Target, the Spo0E-like sporulation regulatory protein from Tepidibacillus: MSTPIYDKKKQLQYIKDKLQLITYMVNQIDSDSIELEDFQYLAEELKDLLVKTNMFHFRNETVQKEKGVPVK

Starting nanobody binder, numbered sequentially along the chain: QVQLQESGGGLVQAGGSLTLSCAVSGLTIRYFAMGWFRQAPGKEREFVAAISGRDGSTYYTDSVKGRFTISRDNAKNTVFLQMNSLKPEDTAVYYCAASFTGRRSGEITFTPEDYWGQGTQVTVSS

Backbone model:
Amino acid sequence: MSTPIYDKKKQLQYIKDKLQLITYMVNQIDSDSIELEDFQYLAEELKDLLVKTNMFHFRNETVQKEKGVPVK
Amino acid sequence: QVQLQESGGGLVQAGGSLTLSCAVSGLTIRYFAMGWFRQAPGKEREFVAAISGRDGSTYYTDSVKGRFTISRDNAKNTVFLQMNSLKPEDTAVYYCAASFTGRRSGEITFTPEDYWGQGTQVTVSS
């Protein structure tokens, strides 16, 4: 995932895939044996999702501004 | 998307060696237990080897102990199975698996809901 993603359909798929992974990880945590590091692993994946979602917003905002410049 | 891609299978003479690789994308193998399973035609999938996510403890089925070695390279997000002294009985499709439950040593269990690769064929001829 080092290549920037500008395609909105691919951006949405990235979010869906990350959410599926996070859901899977939560479902694998046994409530009787939760440890501090389980939260750390989840937090790292959630942080990545947040950062990527913000980057998608920024990229789409930049494209929208370029297209919206009025011509007399 | 999580993908586990096995490679390194092929045809080898009995007594020979192969190294299987499992390149992983979409998850960080450091957090997970990684494992190898195999399935011969007409048989159920069987456990071969696993490596715990946190402490790197390794586990093997009895029939491969001393011949097979599981290892990982966290920087490359890749898991390996070194197979030595191969026997015709080792002929199977080998699958890589990732399980978040098995991140703790002592209870490595893989389920159909975990992540699985598509398999690589290993054929050992007499």

Every structure and outcome here is a prediction drawn from a modelled interface, not a measurement.

## Variant 1: R54D

What does R54D, in the binder's CDR2, do to the starting design?

Result: Predicted affinity decreases, so R54 stays. The arginine forms salt bridges with target E35 and E37, whereas the aspartate variant cannot be placed reliably. A negative charge is probably repelled by these glutamates.

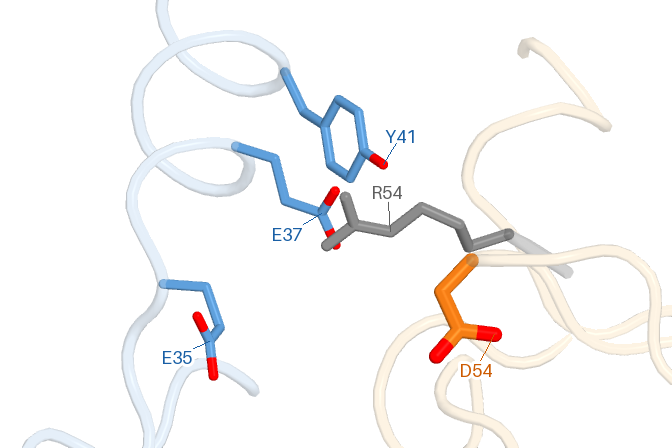
R54D near target E35, E37 and Y41, with the old side chain gray, the new one orange and target residues blue. The close-ups each come from a single predicted structure, whose polar contacts are dashed; a bond that most other predictions lack is treated as absent in the text.

## Variant 2: G53R

How does the neighboring CDR2 substitution G53R fare?

Result: The calculation favors it, and it becomes the working design. Glycine makes no lasting contact, but arginine reaches target E35 and D38 with salt bridges and lies against Y41. These gains apparently outweigh the loss of binder Y31's hydrogen bond to target E44.

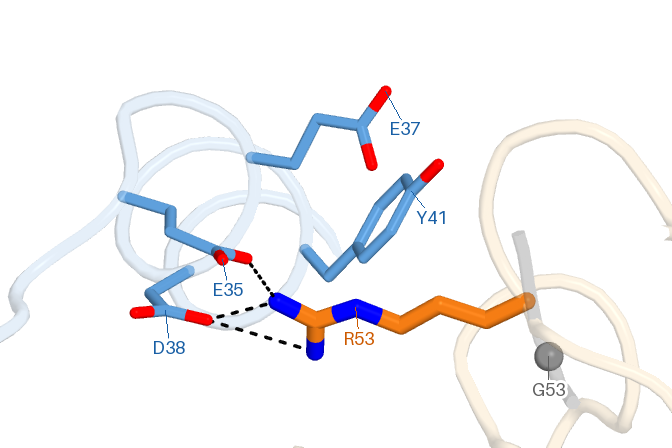
G53R with target E35, E37, D38 and Y41.

## Variant 3: T101R

What follows from T101R in CDR3?

Result: Predicted affinity increases, and R101 joins R53 in the working design. Threonine rests against target Q28. The longer, positive arginine instead forms salt bridges with E35 and D38 and hydrogen-bonds to the backbone of S33, a good match for this acidic patch. Binder F32 also gains contact with target L21.

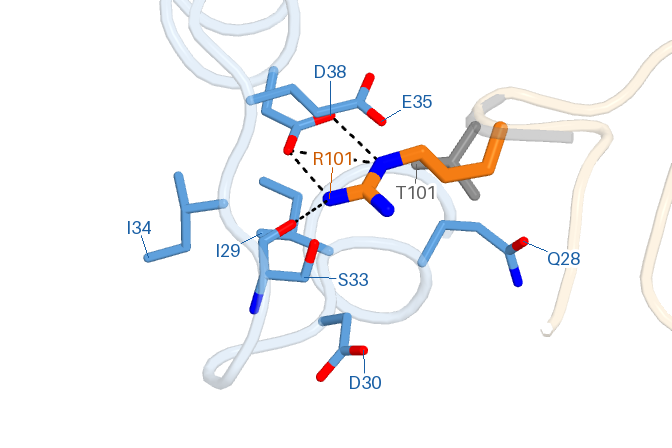
T101R with target Q28, S33, E35 and D38.

## Variant 4: Y31R

How does Y31R in CDR1 compare?

Result: The modelled interaction gets stronger, and R31 is carried forward too. Like tyrosine, arginine lies along target Y41, E44 and E45, but it adds salt bridges to E44, E45 and D48, likely the main benefit. Binder R30 also pairs with target E44, while binder F32 loses contact with target Y24.

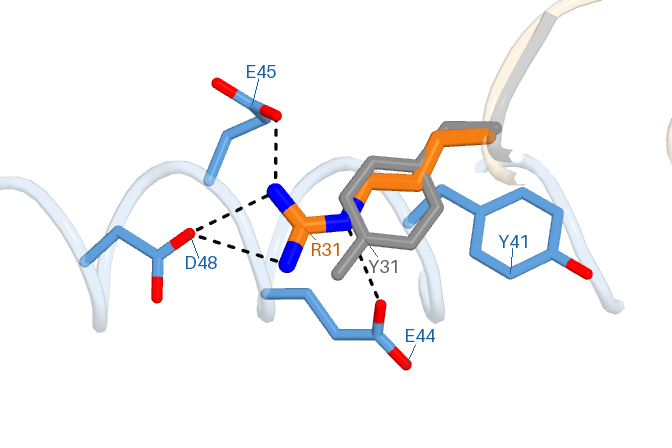
Y31R with target Y41, E44, E45 and D48.

## Variant 5: Y115F

What is the effect of Y115F in CDR3?

Result: Predicted affinity is essentially unchanged, and the working design keeps Y115. Both rings sit against target L21 and Y24, which suggests that the tyrosine hydroxyl contributes little.

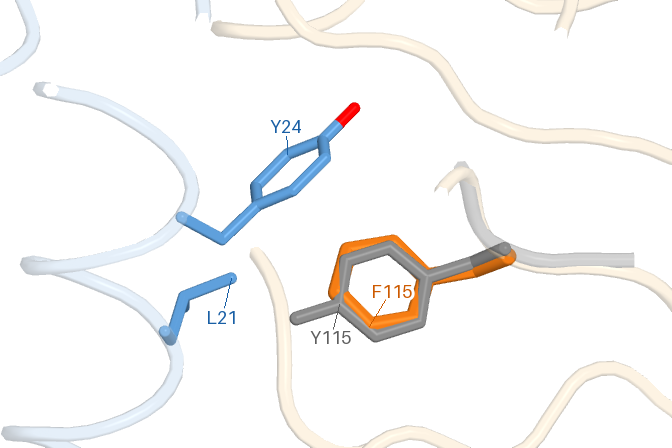
Y115F with target L21 and Y24.

## Variant 6: F100P

How does the calculation treat F100P in CDR3?

Result: It is disfavored, so F100 remains. Phenylalanine touches target Y24, M25, Q28, I29, D38 and Y41, and its backbone hydrogen-bonds to Y24. Proline, smaller and lacking a backbone NH, retains only side-chain contact with Y24, M25 and Q28, probably leaving the site underfilled. Binder R53 and R101 also rearrange their contacts.

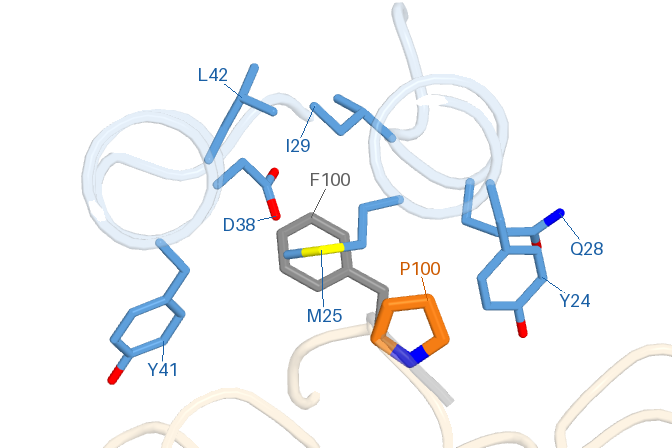
F100P with target Y24, M25, Q28, I29, D38 and Y41.

## Variant 7: A98Q

What happens with A98Q in CDR3?

Result: Predicted affinity is far lower, and A98 stays. Either residue only grazes target Y24, so direct contacts do not explain the drop. Elsewhere, binder Q1, R30 and R31 lose contacts with target D17, E44 and E45, respectively. The larger side chain may shift the loop or the whole binder.

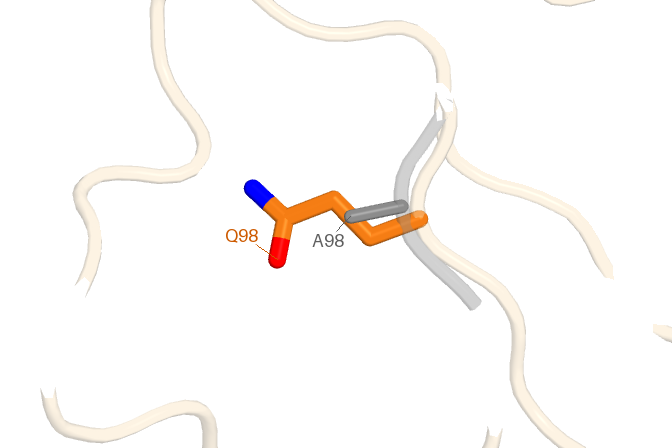
A98Q, with no target residue close enough to be drawn.

## Variant 8: R54H

Where does R54H in CDR2 rank?

Result: It ranks about level with the working design, which keeps R54. Arginine now contacts only target E37, and histidine maintains that contact with a hydrogen bond in place of the salt bridge. A full positive charge seems unnecessary here.

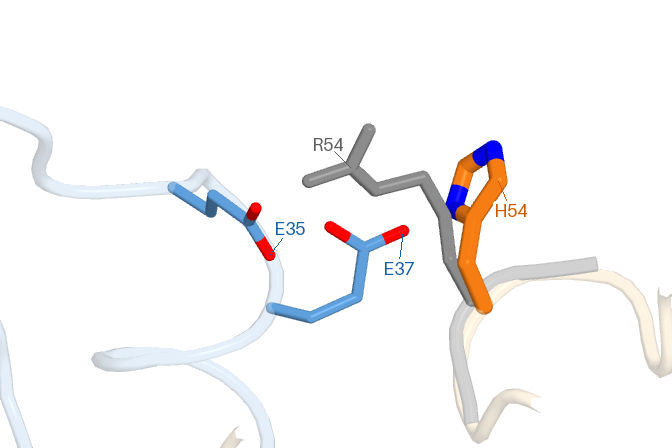
R54H with target E35 and E37.

## Variant 9: Y115S

What does Y115S in CDR3 do?

Result: The modelled interaction gets much weaker, so Y115 is retained. Serine loses tyrosine's hold on target L21 and Y24. Since phenylalanine is tolerated, the ring's broad nonpolar surface appears to be what matters.

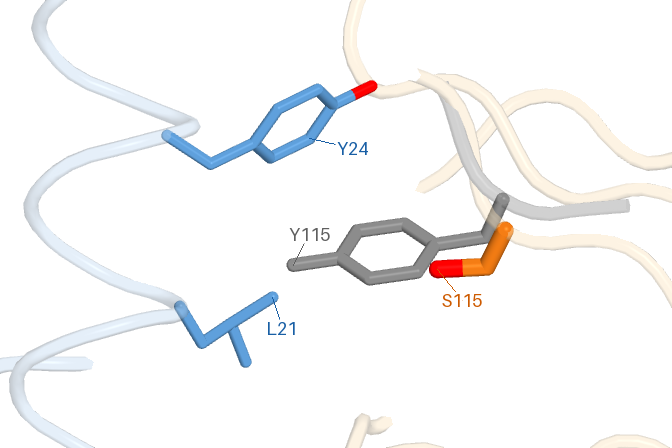
Y115S with target L21 and Y24.

## Variant 10: F100R

How does arginine fare in CDR3 as F100R?

Result: The calculation strongly disfavors it, and F100 stays. No dependable bound arrangement emerges, so the new contacts are unknown. Despite the acidic residues nearby, a charged group likely suits the surface around target Y24, M25 and I29 less well than phenylalanine's ring.

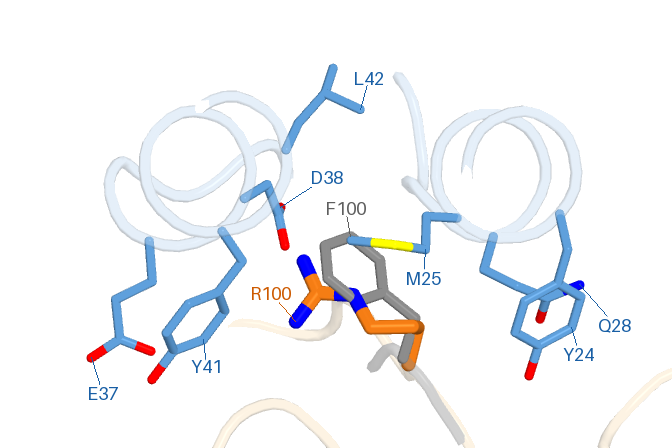
F100R with target Y24, M25, Q28, D38 and Y41.

## Variant 11: R54Y

What comes of R54Y in CDR2?

Result: This variant ranks worse and is dropped. Tyrosine lies against target E35 and E37 and hydrogen-bonds to D38, but arginine's salt bridge to E37 is gone. Binder R53 also loses its bridge to target E35 and its close contact with E37 and D38, despite new contacts by binder R53, R103 and R104. Given that histidine is tolerated, disturbance of R53 is a likelier cause than lost charge.

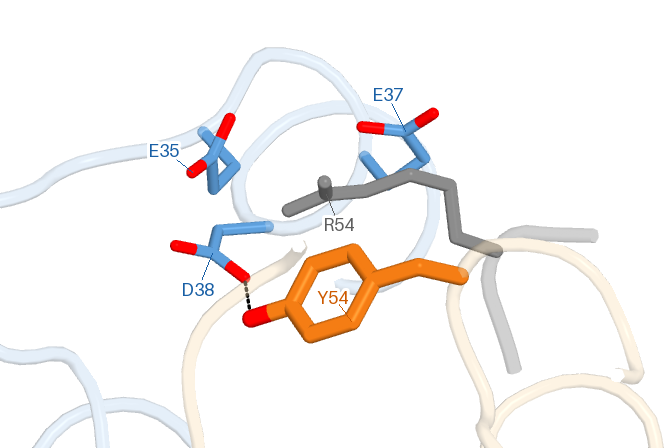
R54Y with target E35, E37 and D38.

## Variant 12: R53Y

What is the outcome of R53Y in CDR2?

Result: Predicted affinity decreases sharply, so R53 remains. Arginine bridges to target E35 and D38 and touches E37 and Y41, while tyrosine merely brushes E35. Binder R31 also loses its bridge to target D48. Bulk alone apparently cannot replace a long, positive side chain here.

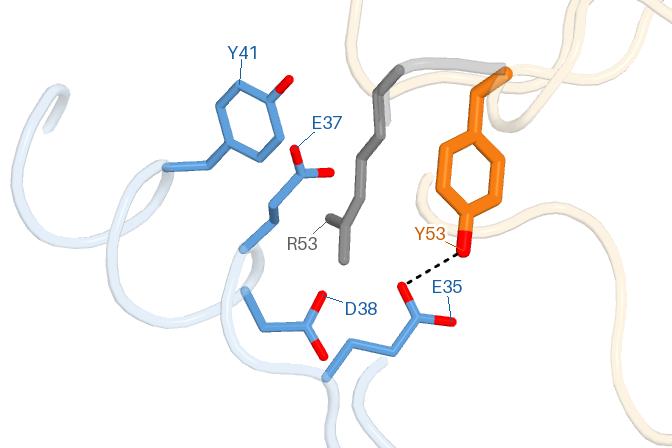
R53Y with target E35, E37, D38 and Y41.

## Variant 13: F100N

How does F100N in CDR3 compare?

Result: It ranks far worse, and the working design keeps F100. The model finds no trustworthy placement for this variant. Asparagine is small and polar, and probably cannot cover target Y24, M25 and I29 as phenylalanine does. Together with proline and arginine, it points to a need for a large hydrophobic residue.

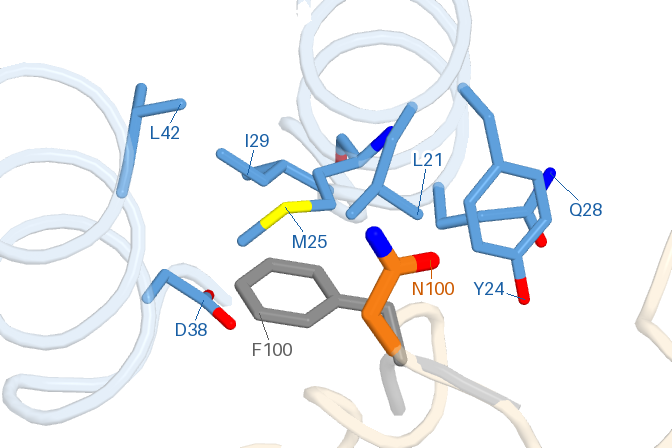
F100N, laid onto the earlier design's pose, with target Y24, M25, Q28 and I29.

## Variant 14: R104F

What does R104F in CDR3 change?

Result: The modelled interaction is about as strong as before, and R104 is kept. In the starting design it forms salt bridges with target E35 and D38, but binder R101 now pairs with those residues and R104 only skims target D30. Phenylalanine makes no persistent contact, so little seems to be lost or gained.

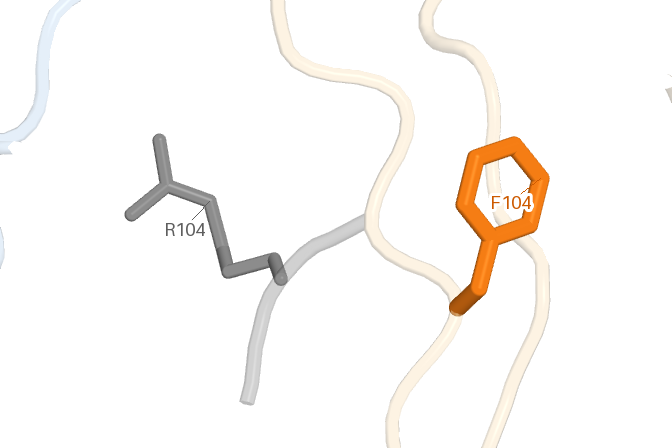
R104F, with the old binder laid onto the new pose and no target residue close enough to be drawn.

## Variant 15: S99W

What follows from S99W in CDR3?

Result: Predicted affinity is much lower, so S99 stays. Tryptophan, like serine, makes only marginal contact with target Y24, and neighboring binder F100 no longer rests against that tyrosine. The bulky ring may push F100 out of position while offering nothing in return.

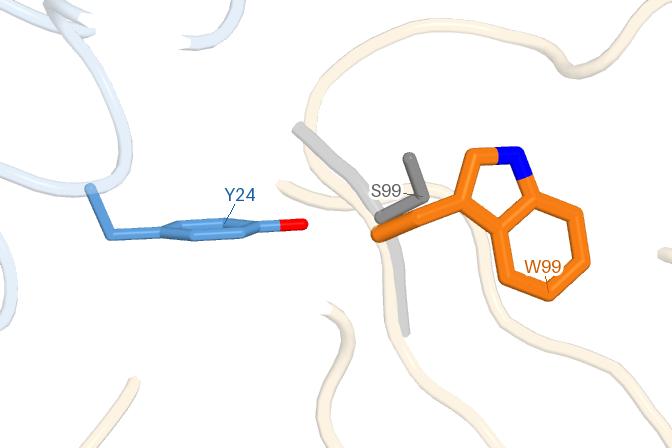
S99W with target Y24.

## Variant 16: R31H

How does R31H in CDR1 fare?

Result: The modelled interaction gets weaker, and R31 is retained. Histidine still touches target Y41 and E44, but hydrogen bonds replace the salt bridges to E44 and E45, and D48 is no longer reached. Binder R53 also loses some contact with target D38. The tyrosine and histidine outcomes both suggest that position 31 benefits from charge and reach.

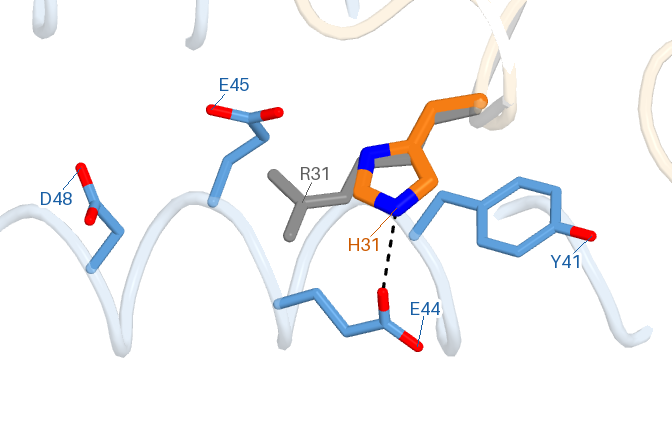
R31H with target Y41, E44, E45 and D48.

## Variant 17: R53G

What happens when R53G restores the original CDR2 glycine?

Result: It is heavily disfavored by the calculation, so R53 stays. Glycine holds none of arginine's contacts with target E35, E37, D38 and Y41, and binder R31 loses its bridge to target D48. Binder R103 picks up target D38 and Y41, apparently without compensating. As with R53Y, the changes extend to CDR1, suggesting that R53 helps set the binder's position.

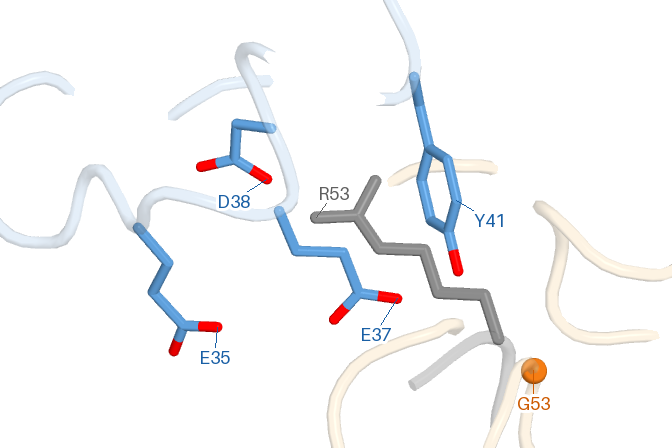
R53G with target E35, E37, D38 and Y41.

## The final design

The best design combines Y31R, G53R and T101R. Its predicted affinity is far higher than that of the start, and its modelled interface is moderately confident.

Final sequence: QVQLQESGGGLVQAGGSLTLSCAVSGLTIRRFAMGWFRQAPGKEREFVAAISRRDGSTYYTDSVKGRFTISRDNAKNTVFLQMNSLKPEDTAVYYCAASFRGRRSGEITFTPEDYWGQGTQVTVSS

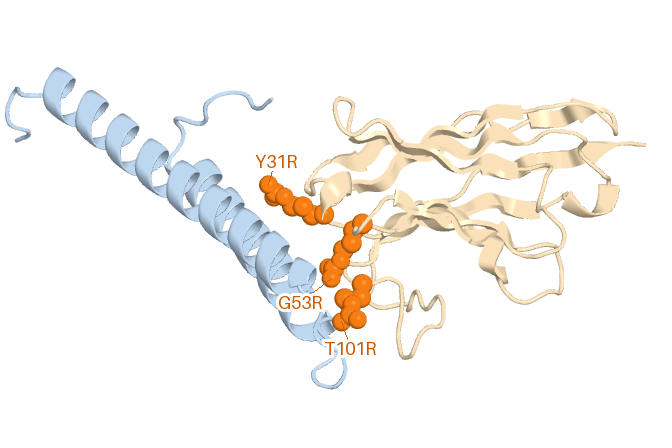
The final complex, with the target pale blue, the binder pale orange and the side chains that differ from the start as orange spheres.

## What this target wants

The predictions favor long, positive side chains at the target's acidic patches: binder R53 and R101 at E35 and D38, and binder R31 at E44, E45 and D48. They also favor aromatic cover for the more hydrophobic surface, with binder F100 against target Y24, M25, I29 and Y41, and tyrosine or phenylalanine at binder position 115 against target L21 and Y24.

Binder position 54 accepts arginine or histidine beside target E37, and position 104 accepts arginine or phenylalanine. The calculations argue against aspartate or tyrosine at 54, removing the charge at 31 or 53, proline or polar residues at 100, serine at 115, and larger side chains in place of A98 and S99.